# Nanobody replacements against human Synaptotagmin-15B

The target was the C2 domain of human Synaptotagmin-15B.

Target sequence: CLGRLWFSVEYEQEAERLLVGLIKAQHLQAPSETCSPLVKLYLLPDERRFLQSKTKRKTSNPQFDEHFIFQVSSKTITQRVLKFSVYHVDRQRKHQLLGQVLFPLKNETLVGDCRRVI

Starting nanobody, numbered sequentially rather than by an antibody scheme: QVQLQESGGGLVQAGDSLRLSCTTSGSTSRILVIGWFRQAPGEEREFGASISRFGITHYADSVKGRFTISRDNAKNTVYLQMNSLKAEDTAVYYCAATEGIDPPKISGYAYWGQGTQVTVSS

A model of the two together, with the target as the first chain:
């Protein structure tokens, strides 16, 4: 099974804030052990700064229920891409990438639930 | 400024249900989370439940399964449905609002209502 990620986004025009709700993931698969996922969020093209979820221990179906805020100008928001990078934290505490979701912010209605295949 | 007004408190019997309401007004565009906290006599104010503008909910373990938080955006109102009430649920219930992202953390809430008393008799 391919993994799935549920999230919500909203752009607050006046405050110039991108609000992201990271809800849950399902059917994550780690290569050799029980999955312990976390998610890093990037607002591309910036690949250096990111926001990170808590690690969910030993589950392929994590319920995150976390919120994130990016400050981003209304003049540039449509040029940005929200990236979710989903990792497994292995027993050596190294992050193994499980999948990514790219969500372009151009011309989309940024309200409600979003579901994407990893 | 954000104003919060609680309503719906009262005296009920153990096992009963009660629904609290929190109506918000003012400059609410930056509010991410509305939460319910409660304070029993002689105790510190503690987290009960919260709901974000995305509908993401959090519950304290002591109320999980018995309380349900919901919102009606058209009415700018957040509801706390309290079922299977116990004597230990007796407290003043406060509605609060935060721009922050950590809903159980009381220090993140900048706006508070005046509170509504809930008393559960045996």
């Amino acid at each position: 099974c391919l993994g799935r990620l549920w999230f919500s986004v909203e752009y607050e025009q006046e405050a110039e804030r991108l609000l992201v709700g990271l809800i849950k993931a399902q059917h994550l698969q780690a290569p050799s052990e029980t999955c312990s996922p976390l998610v890093k969020l990037y607002l591309l093209p910036d690949e250096r700064r990111f926001l990170q979820s808590k690690t969910k221990r030993k589950t392929s179906n994590p319920q995150f229920d976390e919120h994130f805020i990016f400050q981003v100008s209304s003049k540039t928001i449509t040029q940005r891409v929200l990236k979710f990078s989903v990792y497994h934290v292995d027993r050596q505490r190294k992050h193994q990438l499980l999948g990514q979701v790219l969500f372009p912010l151009k011309n989309e209605t940024l309200v409600g639930d979003c579901r994407r295949v990893i | 400024q954000v104003q919060l007004q609680e309503s719906g408190g009262g005296l009920v019997q153990a096992g009963d249900s009660l629904r609290l309401s929190c109506t918000t007004s003012g400059s609410t565009s930056r509010i991410l989370v509305i939460g319910w906290f409660r304070q029993a006599p002689g105790e510190e104010r503690e987290f009960g439940a919260s709901i974000s503008r995305f509908g993401i909910t959090h519950y304290a373990d002591s109320v999980k399964g018995r309380f349900t938080i919901s919102r009606d955006n058209a009415k700018n109102t957040v509801y706390l449905q309290m079922n299977s009430l116990k004597a230990e649920d007796t407290a003043v219930y406060y509605c609060a609002a935060t721009e922050g992202i950590d809903p159980p953390k009381i220090s993140g809430y900048a706006y508070w209502g005046q509170g509504t008393q809930v008393t559960v008799s045996s």

All structures and effects on binding described here came from a structure prediction model, and none was measured in a laboratory.

## Round 1: isoleucine 101 to glutamate

Replacing isoleucine 101 with glutamate in the binder's CDR3 loop was predicted to diminish binding greatly. Ile101 had packed against target His67 and Ile69, whereas the variant could not be placed on the target with confidence. A carboxylate, costly to strip of water, probably suited this partly nonpolar patch poorly. The starting design remained the baseline.

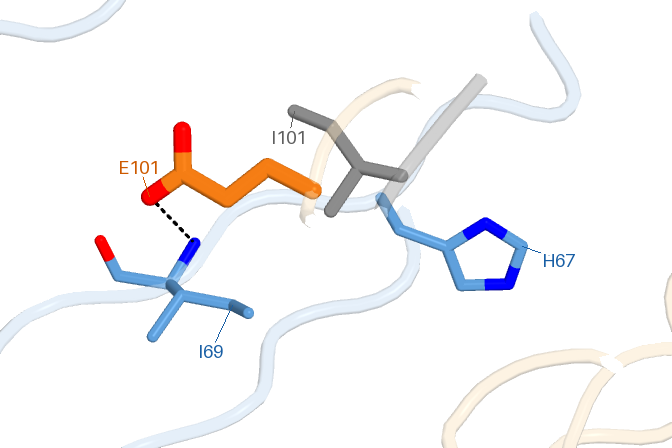
Isoleucine 101 to glutamate, with the old side chain in gray, the new one in orange, and target His67 and Ile69 in blue. In every panel, a dashed line is a polar contact in that particular model; a bond that most other predictions lack is treated as absent in the text.

## Round 2: arginine 30 to aspartate, phenylalanine 54 to glutamate, isoleucine 56 to valine, isoleucine 101 to leucine

With these four replacements, predicted affinity was far lower, and none was kept. Binder Arg30 had sat near the like charge of target Arg17, while binder Phe54, Ile56 and Ile101 had all packed around target His67. No reliable pose remained. Putting a charge in place of Phe54, beside target Glu10, was a plausible cause, but no single replacement could be blamed.

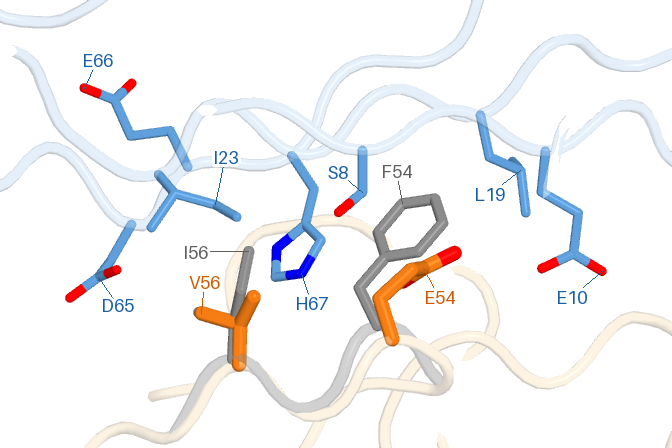
Phenylalanine 54 to glutamate and isoleucine 56 to valine, laid onto the earlier pose near target Glu10, Leu19, Ile23 and His67.

## Round 3: phenylalanine 54 to tyrosine

Changing phenylalanine 54 to tyrosine in CDR2 made the nanobody far less likely to bind, by the model. The phenyl ring had lain across the target's strands, touching Ser8, Val9, Glu10, Leu19, Val20, Gly21 and His67. One added hydroxyl left the model unsure of the complex, suggesting a snug site with no room or partner for that group. Phe54 stayed.

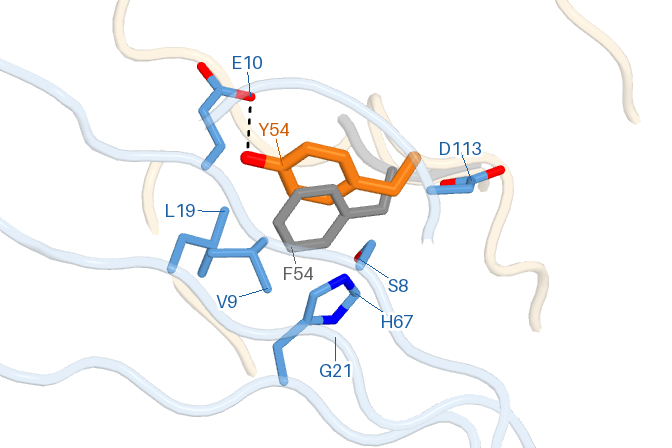
Phenylalanine 54 to tyrosine among target Ser8, Val9, Glu10, Leu19, Gly21 and His67.

## Round 4: serine 29 to asparagine, serine 52 to alanine, isoleucine 56 to lysine, threonine 57 to serine

This set was predicted to diminish binding severely and was discarded. Binder Ser52 had hydrogen-bonded to target His67, and binder Ile56 had rested on target Gly21, Ile23, Asp65 and His67. Ser29 and Thr57 of the binder had only grazed the target. The variant had no dependable placement, perhaps through losing the Ser52 hydroxyl or putting a charge at position 56, though these effects were not separated.

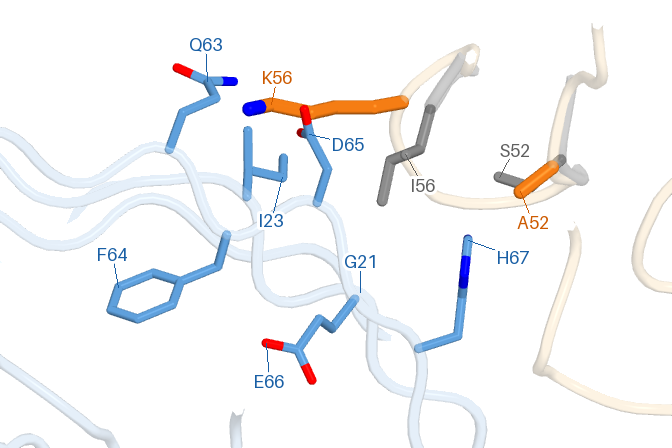
Isoleucine 56 to lysine and serine 52 to alanine, overlaid on the earlier pose with target Gly21, Ile23, Asp65 and His67.

## Round 5: phenylalanine 54 to methionine

Predicted affinity was lower after changing phenylalanine 54 to methionine, so the baseline held. Methionine reached only target Leu19 and Val20, and the neighboring binder Arg53 lost its packing against Leu19. A flexible nonpolar chain apparently filled only part of the surface that the flat ring had covered.

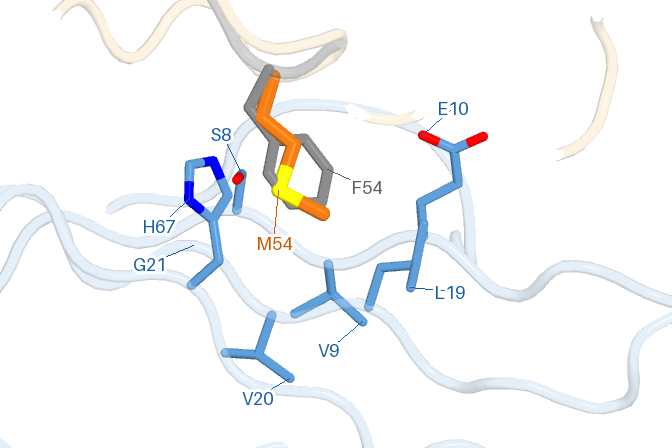
Phenylalanine 54 to methionine, shown with target Ser8, Glu10, Leu19, Val20 and His67.

## Round 6: serine 29 to asparagine

On its own, serine 29 to asparagine in CDR1 left predicted affinity about the same. Serine had brushed target Glu12, and asparagine brushed Glu12 and Glu14. Such glancing contacts seemed to contribute little, and the baseline kept Ser29.

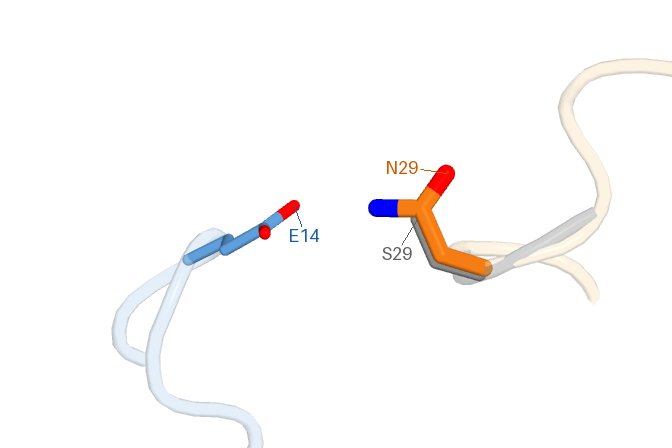
Serine 29 to asparagine near target Glu14.

## Round 7: arginine 53 to histidine

By the model, arginine 53 to histidine in CDR2 made binding much less likely. Arg53 had formed salt bridges with target Glu10 and Glu12 and leaned on Leu19, but with histidine no convincing complex emerged. Shorter and mostly neutral, histidine probably could not engage the acidic pair in the same way. It was not adopted.

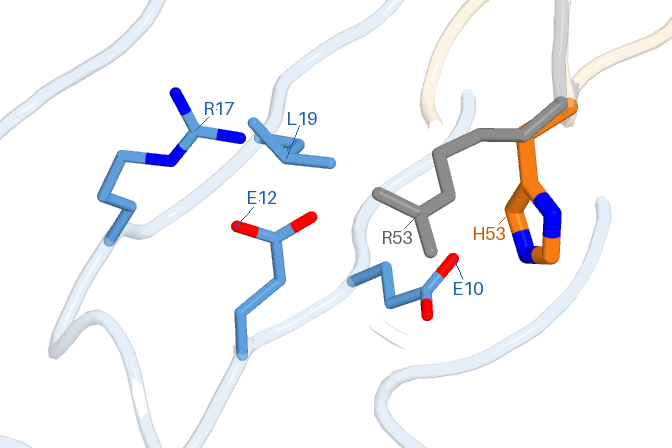
Arginine 53 to histidine beside target Glu10, Glu12, Arg17 and Leu19.

## Round 8: valine 33 to isoleucine

Valine 33 to isoleucine in CDR1 was predicted to boost binding greatly, and the variant became the baseline. Valine had made no steady target contact, and isoleucine only skimmed target His67. Elsewhere, binder Glu99 gained a backbone hydrogen bond to target Arg17, while binder Ile56 lost its packing on target Gly21 and Ile23. The extra carbon may have adjusted how the loops sat, but the contacts alone did not explain so large a gain.

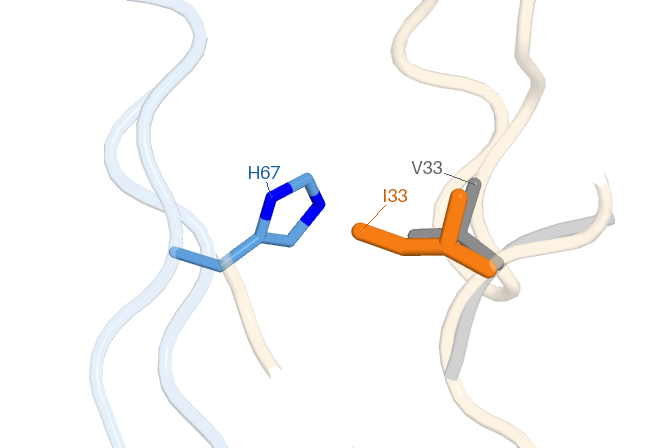
Valine 33 to isoleucine next to target His67.

## Round 9: glycine 108 to alanine

The nanobody was about as likely to bind, by the model, after glycine 108 to alanine in CDR3. Neither residue held a contact with the target, so the added methyl appeared to be merely tolerated. The baseline was unchanged.

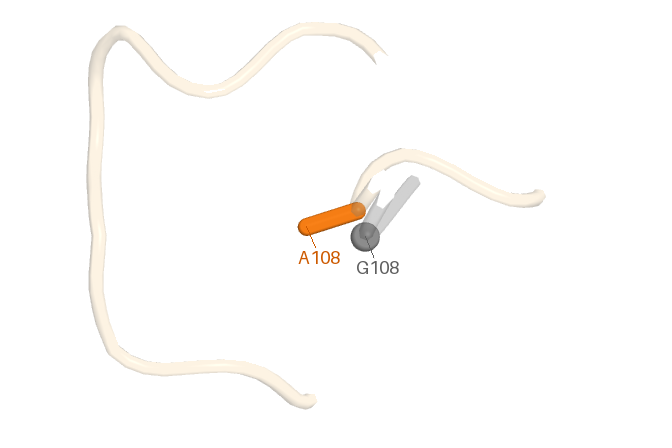
Glycine 108 to alanine, with no target residue close enough to draw.

## Round 10: isoleucine 34 to methionine

Predicted affinity hardly moved with isoleucine 34 to methionine in CDR1. Although it adjoined binder Ile33, this position made no steady target contact with either nonpolar side chain. Ile34 was retained.

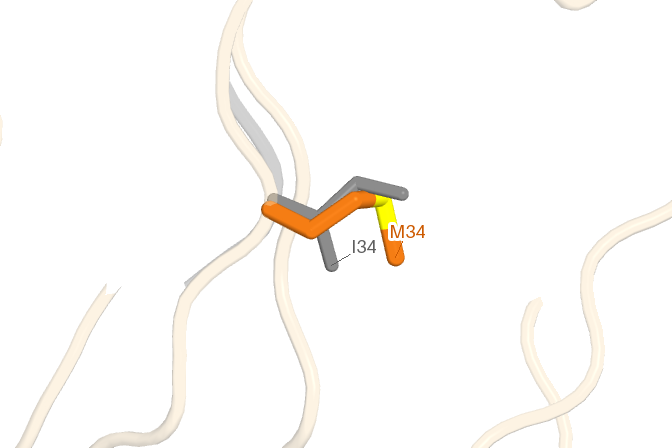
Isoleucine 34 to methionine, with no target residue within drawing range.

## Round 11: isoleucine 101 to arginine

Changing isoleucine 101 to arginine gave higher predicted affinity and a new baseline. Arginine preserved the packing on target His67 and Ile69 and added a hydrogen bond to the His67 backbone. Binder Arg30 also gained packing and a backbone hydrogen bond with target Glu12. Unlike the glutamate of round 1, arginine offered a longer hydrocarbon stem and a tip that donates hydrogen bonds, which may explain their opposite outcomes.

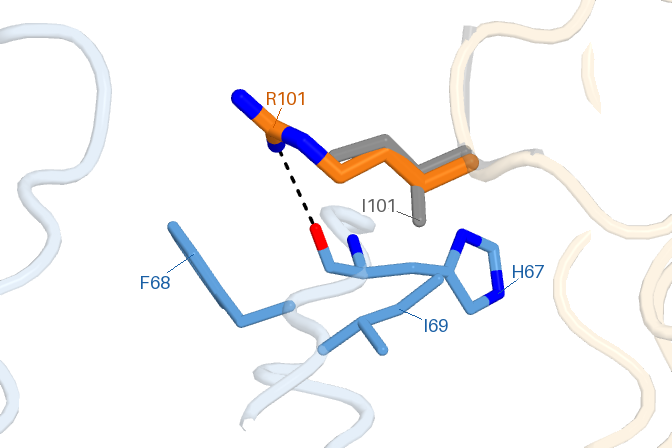
Isoleucine 101 to arginine against target His67, Phe68 and Ile69.

## Round 12: alanine 110 to glycine

Alanine 110 to glycine in CDR3 was predicted to leave binding essentially unchanged. The position had no lasting target contact before or after losing its methyl group, and the replacement was not carried forward.

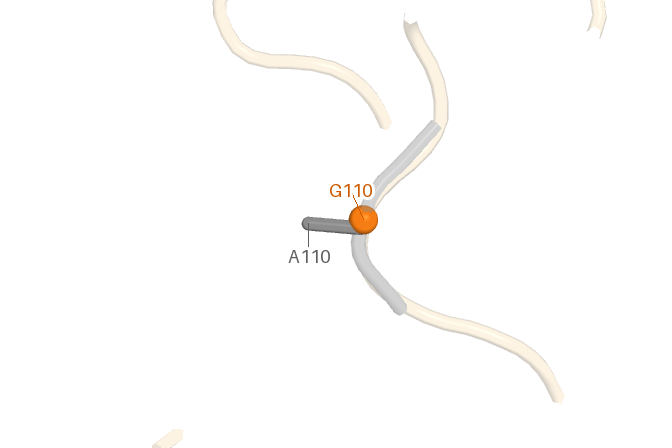
Alanine 110 to glycine, with no target residue near enough to show.

## Round 13: leucine 32 to phenylalanine, glycine 55 to aspartate, arginine 101 to isoleucine, glycine 108 to alanine

Together, these replacements were predicted to boost binding, and all four entered the baseline. In CDR1, Leu32 had packed only on target His67, whereas Phe32 also reached Leu19. The restored Ile101 gave up arginine's hydrogen bond but lay against target Phe68 as well as His67 and Ile69. Binder Asp55 and Ala108 made no steady target contact. Meanwhile, binder Arg30 lost its contacts with target Glu12, and binder Arg53 no longer packed on target Leu19.

Broader nonpolar packing may have outweighed those losses. Ala108 had been neutral alone in round 9, but the gain could not be assigned to any one replacement.

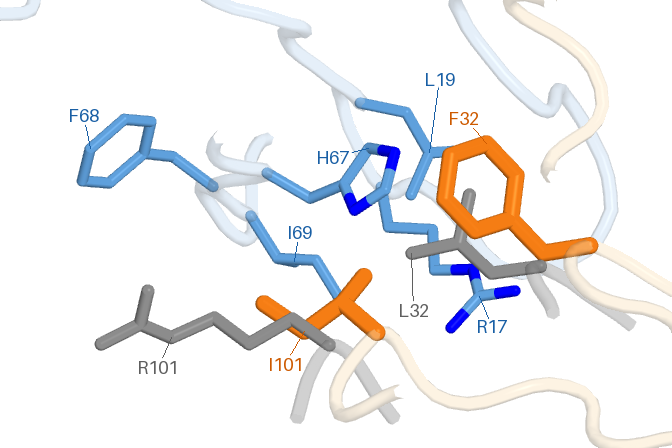
Arginine 101 to isoleucine and leucine 32 to phenylalanine, with target Arg17, Leu19, His67, Phe68 and Ile69.

## Round 14: arginine 53 to histidine

Repeated on the updated baseline, arginine 53 to histidine lowered predicted affinity and was dropped. The salt bridges to target Glu10 and Glu12 gave way to a hydrogen bond with Glu10 alone. The penalty was milder than in round 7, possibly because the rest of the interface now held the pose better.

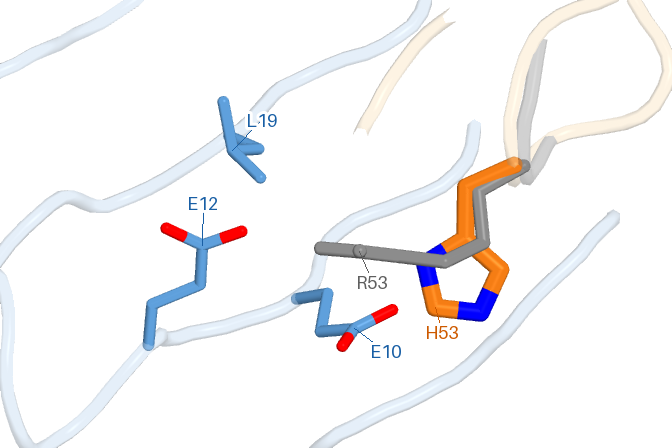
Arginine 53 to histidine near target Glu10, Glu12 and Leu19.

## Round 15: isoleucine 56 to tyrosine

With isoleucine 56 changed to tyrosine in CDR2, the model rated the nanobody far less likely to bind. In this baseline, Ile56 again packed on target Gly21 and Ile23, along with Asp65 and His67. The variant found no trustworthy position, perhaps because the rigid ring was too bulky for that space. Ile56 stayed.

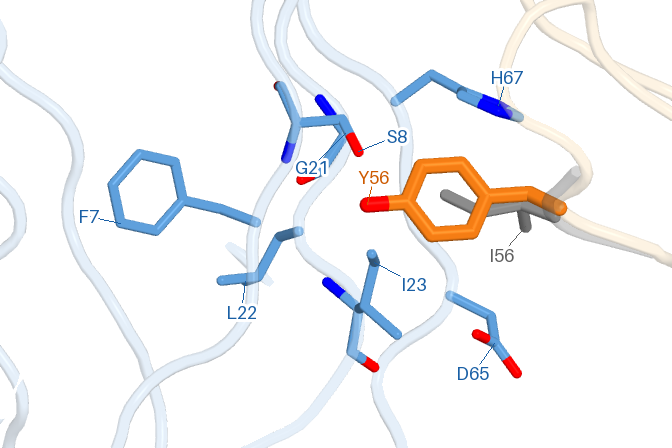
Isoleucine 56 to tyrosine, superimposed on the earlier pose beside target Gly21, Ile23, Asp65 and His67.

## Round 16: arginine 53 to proline

Arginine 53 to proline was predicted to diminish binding sharply, leaving the baseline as it was. Where arginine had paired with target Glu10 and Glu12, the model could no longer settle on a complex. Proline removed both charge and reach, and its constrained backbone may also have distorted CDR2.

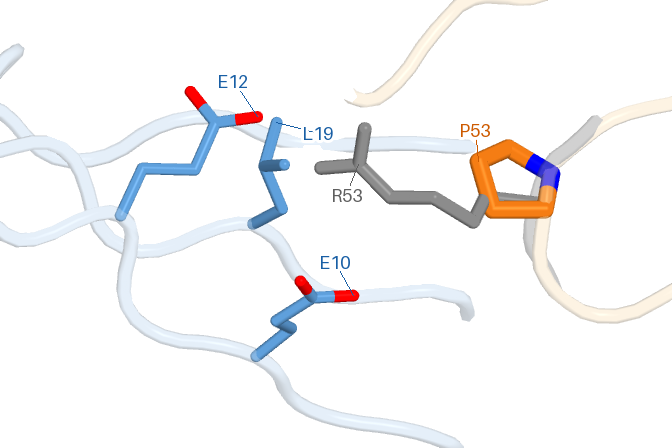
Arginine 53 to proline, laid onto the earlier pose with target Glu10, Glu12 and Leu19.

## Round 17: glutamate 99 to aspartate

Shortening glutamate 99 to aspartate in CDR3 left predicted affinity about level. The hydrogen bond to target Arg17 survived, presumably because it ran through the backbone and did not depend on side-chain length. Binder His58 lost its packing on target Asp65 at no evident cost. The baseline kept Glu99.

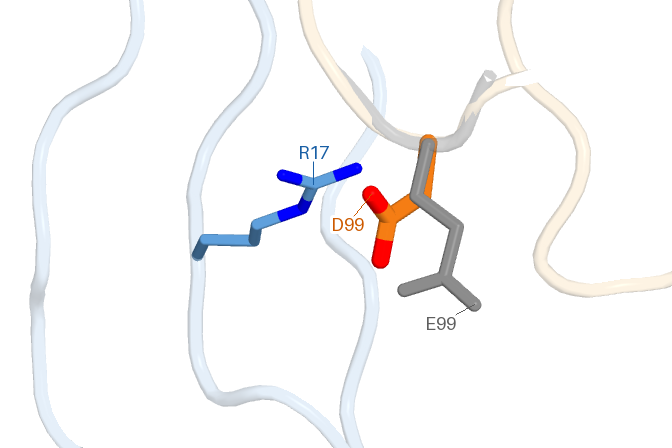
Glutamate 99 to aspartate beside target Arg17.

## Round 18: arginine 53 to tyrosine

Predicted affinity was far lower for arginine 53 to tyrosine, and Arg53 was retained. Without the salt bridges to target Glu10 and Glu12, the variant had no well-defined pose. Tyrosine's size and hydroxyl apparently could not stand in for a positive charge.

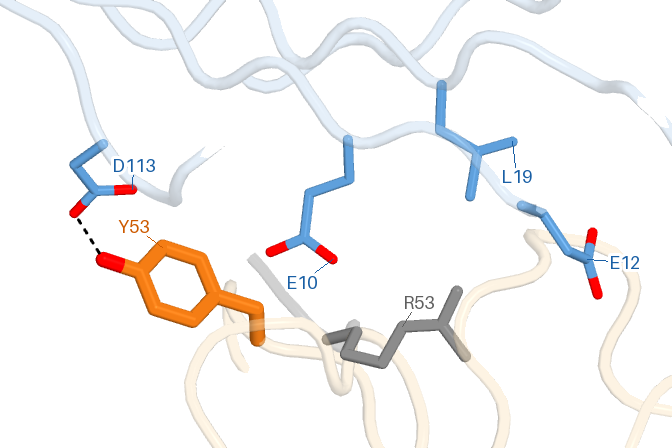
Arginine 53 to tyrosine with target Glu10, Glu12, Leu19 and Asp113.

## The best design

The baseline from round 13 was the best overall, with far higher predicted affinity than the start. It carried leucine 32 to phenylalanine, valine 33 to isoleucine, glycine 55 to aspartate and glycine 108 to alanine, while position 101 had returned to isoleucine. Its interface was modelled with confidence.

Final sequence: QVQLQESGGGLVQAGDSLRLSCTTSGSTSRIFIIGWFRQAPGEEREFGASISRFDITHYADSVKGRFTISRDNAKNTVYLQMNSLKAEDTAVYYCAATEGIDPPKISAYAYWGQGTQVTVSS

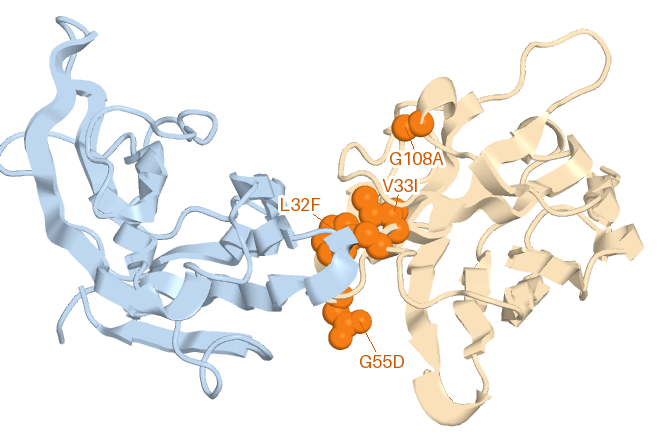
The whole final complex, with the target in pale blue, the binder in pale orange, and side chains that differ from the start as orange spheres.

## What this target wants from a binder

The predictions favored nonpolar packing across the target's strands around Leu19 and His67, with a long, positive side chain facing Glu10 and Glu12. The binder's CDR2 carried much of this interface. Arg53 supplied the charge, Phe54 a flat ring with no polar tip, and Ile56 a compact, branched side chain. Alongside them, Ser52 hydrogen-bonded to target His67, and His58 to the backbone of target Asp65.

In CDR1, the model strongly preferred isoleucine to valine at position 33, despite its slight contact. Phe32 spanned target Leu19 and His67, though it was never tested alone. In CDR3, position 101 suited isoleucine or arginine, both able to pack on target His67 and Ile69, and position 99 kept its backbone bond to target Arg17 with either acidic residue.

The predictions argued against histidine, proline or tyrosine at binder position 53, tyrosine or methionine at 54, tyrosine at 56 and glutamate at 101. Modest replacements at binder positions 29, 34, 108 and 110, which had little or no target contact, made little predicted difference.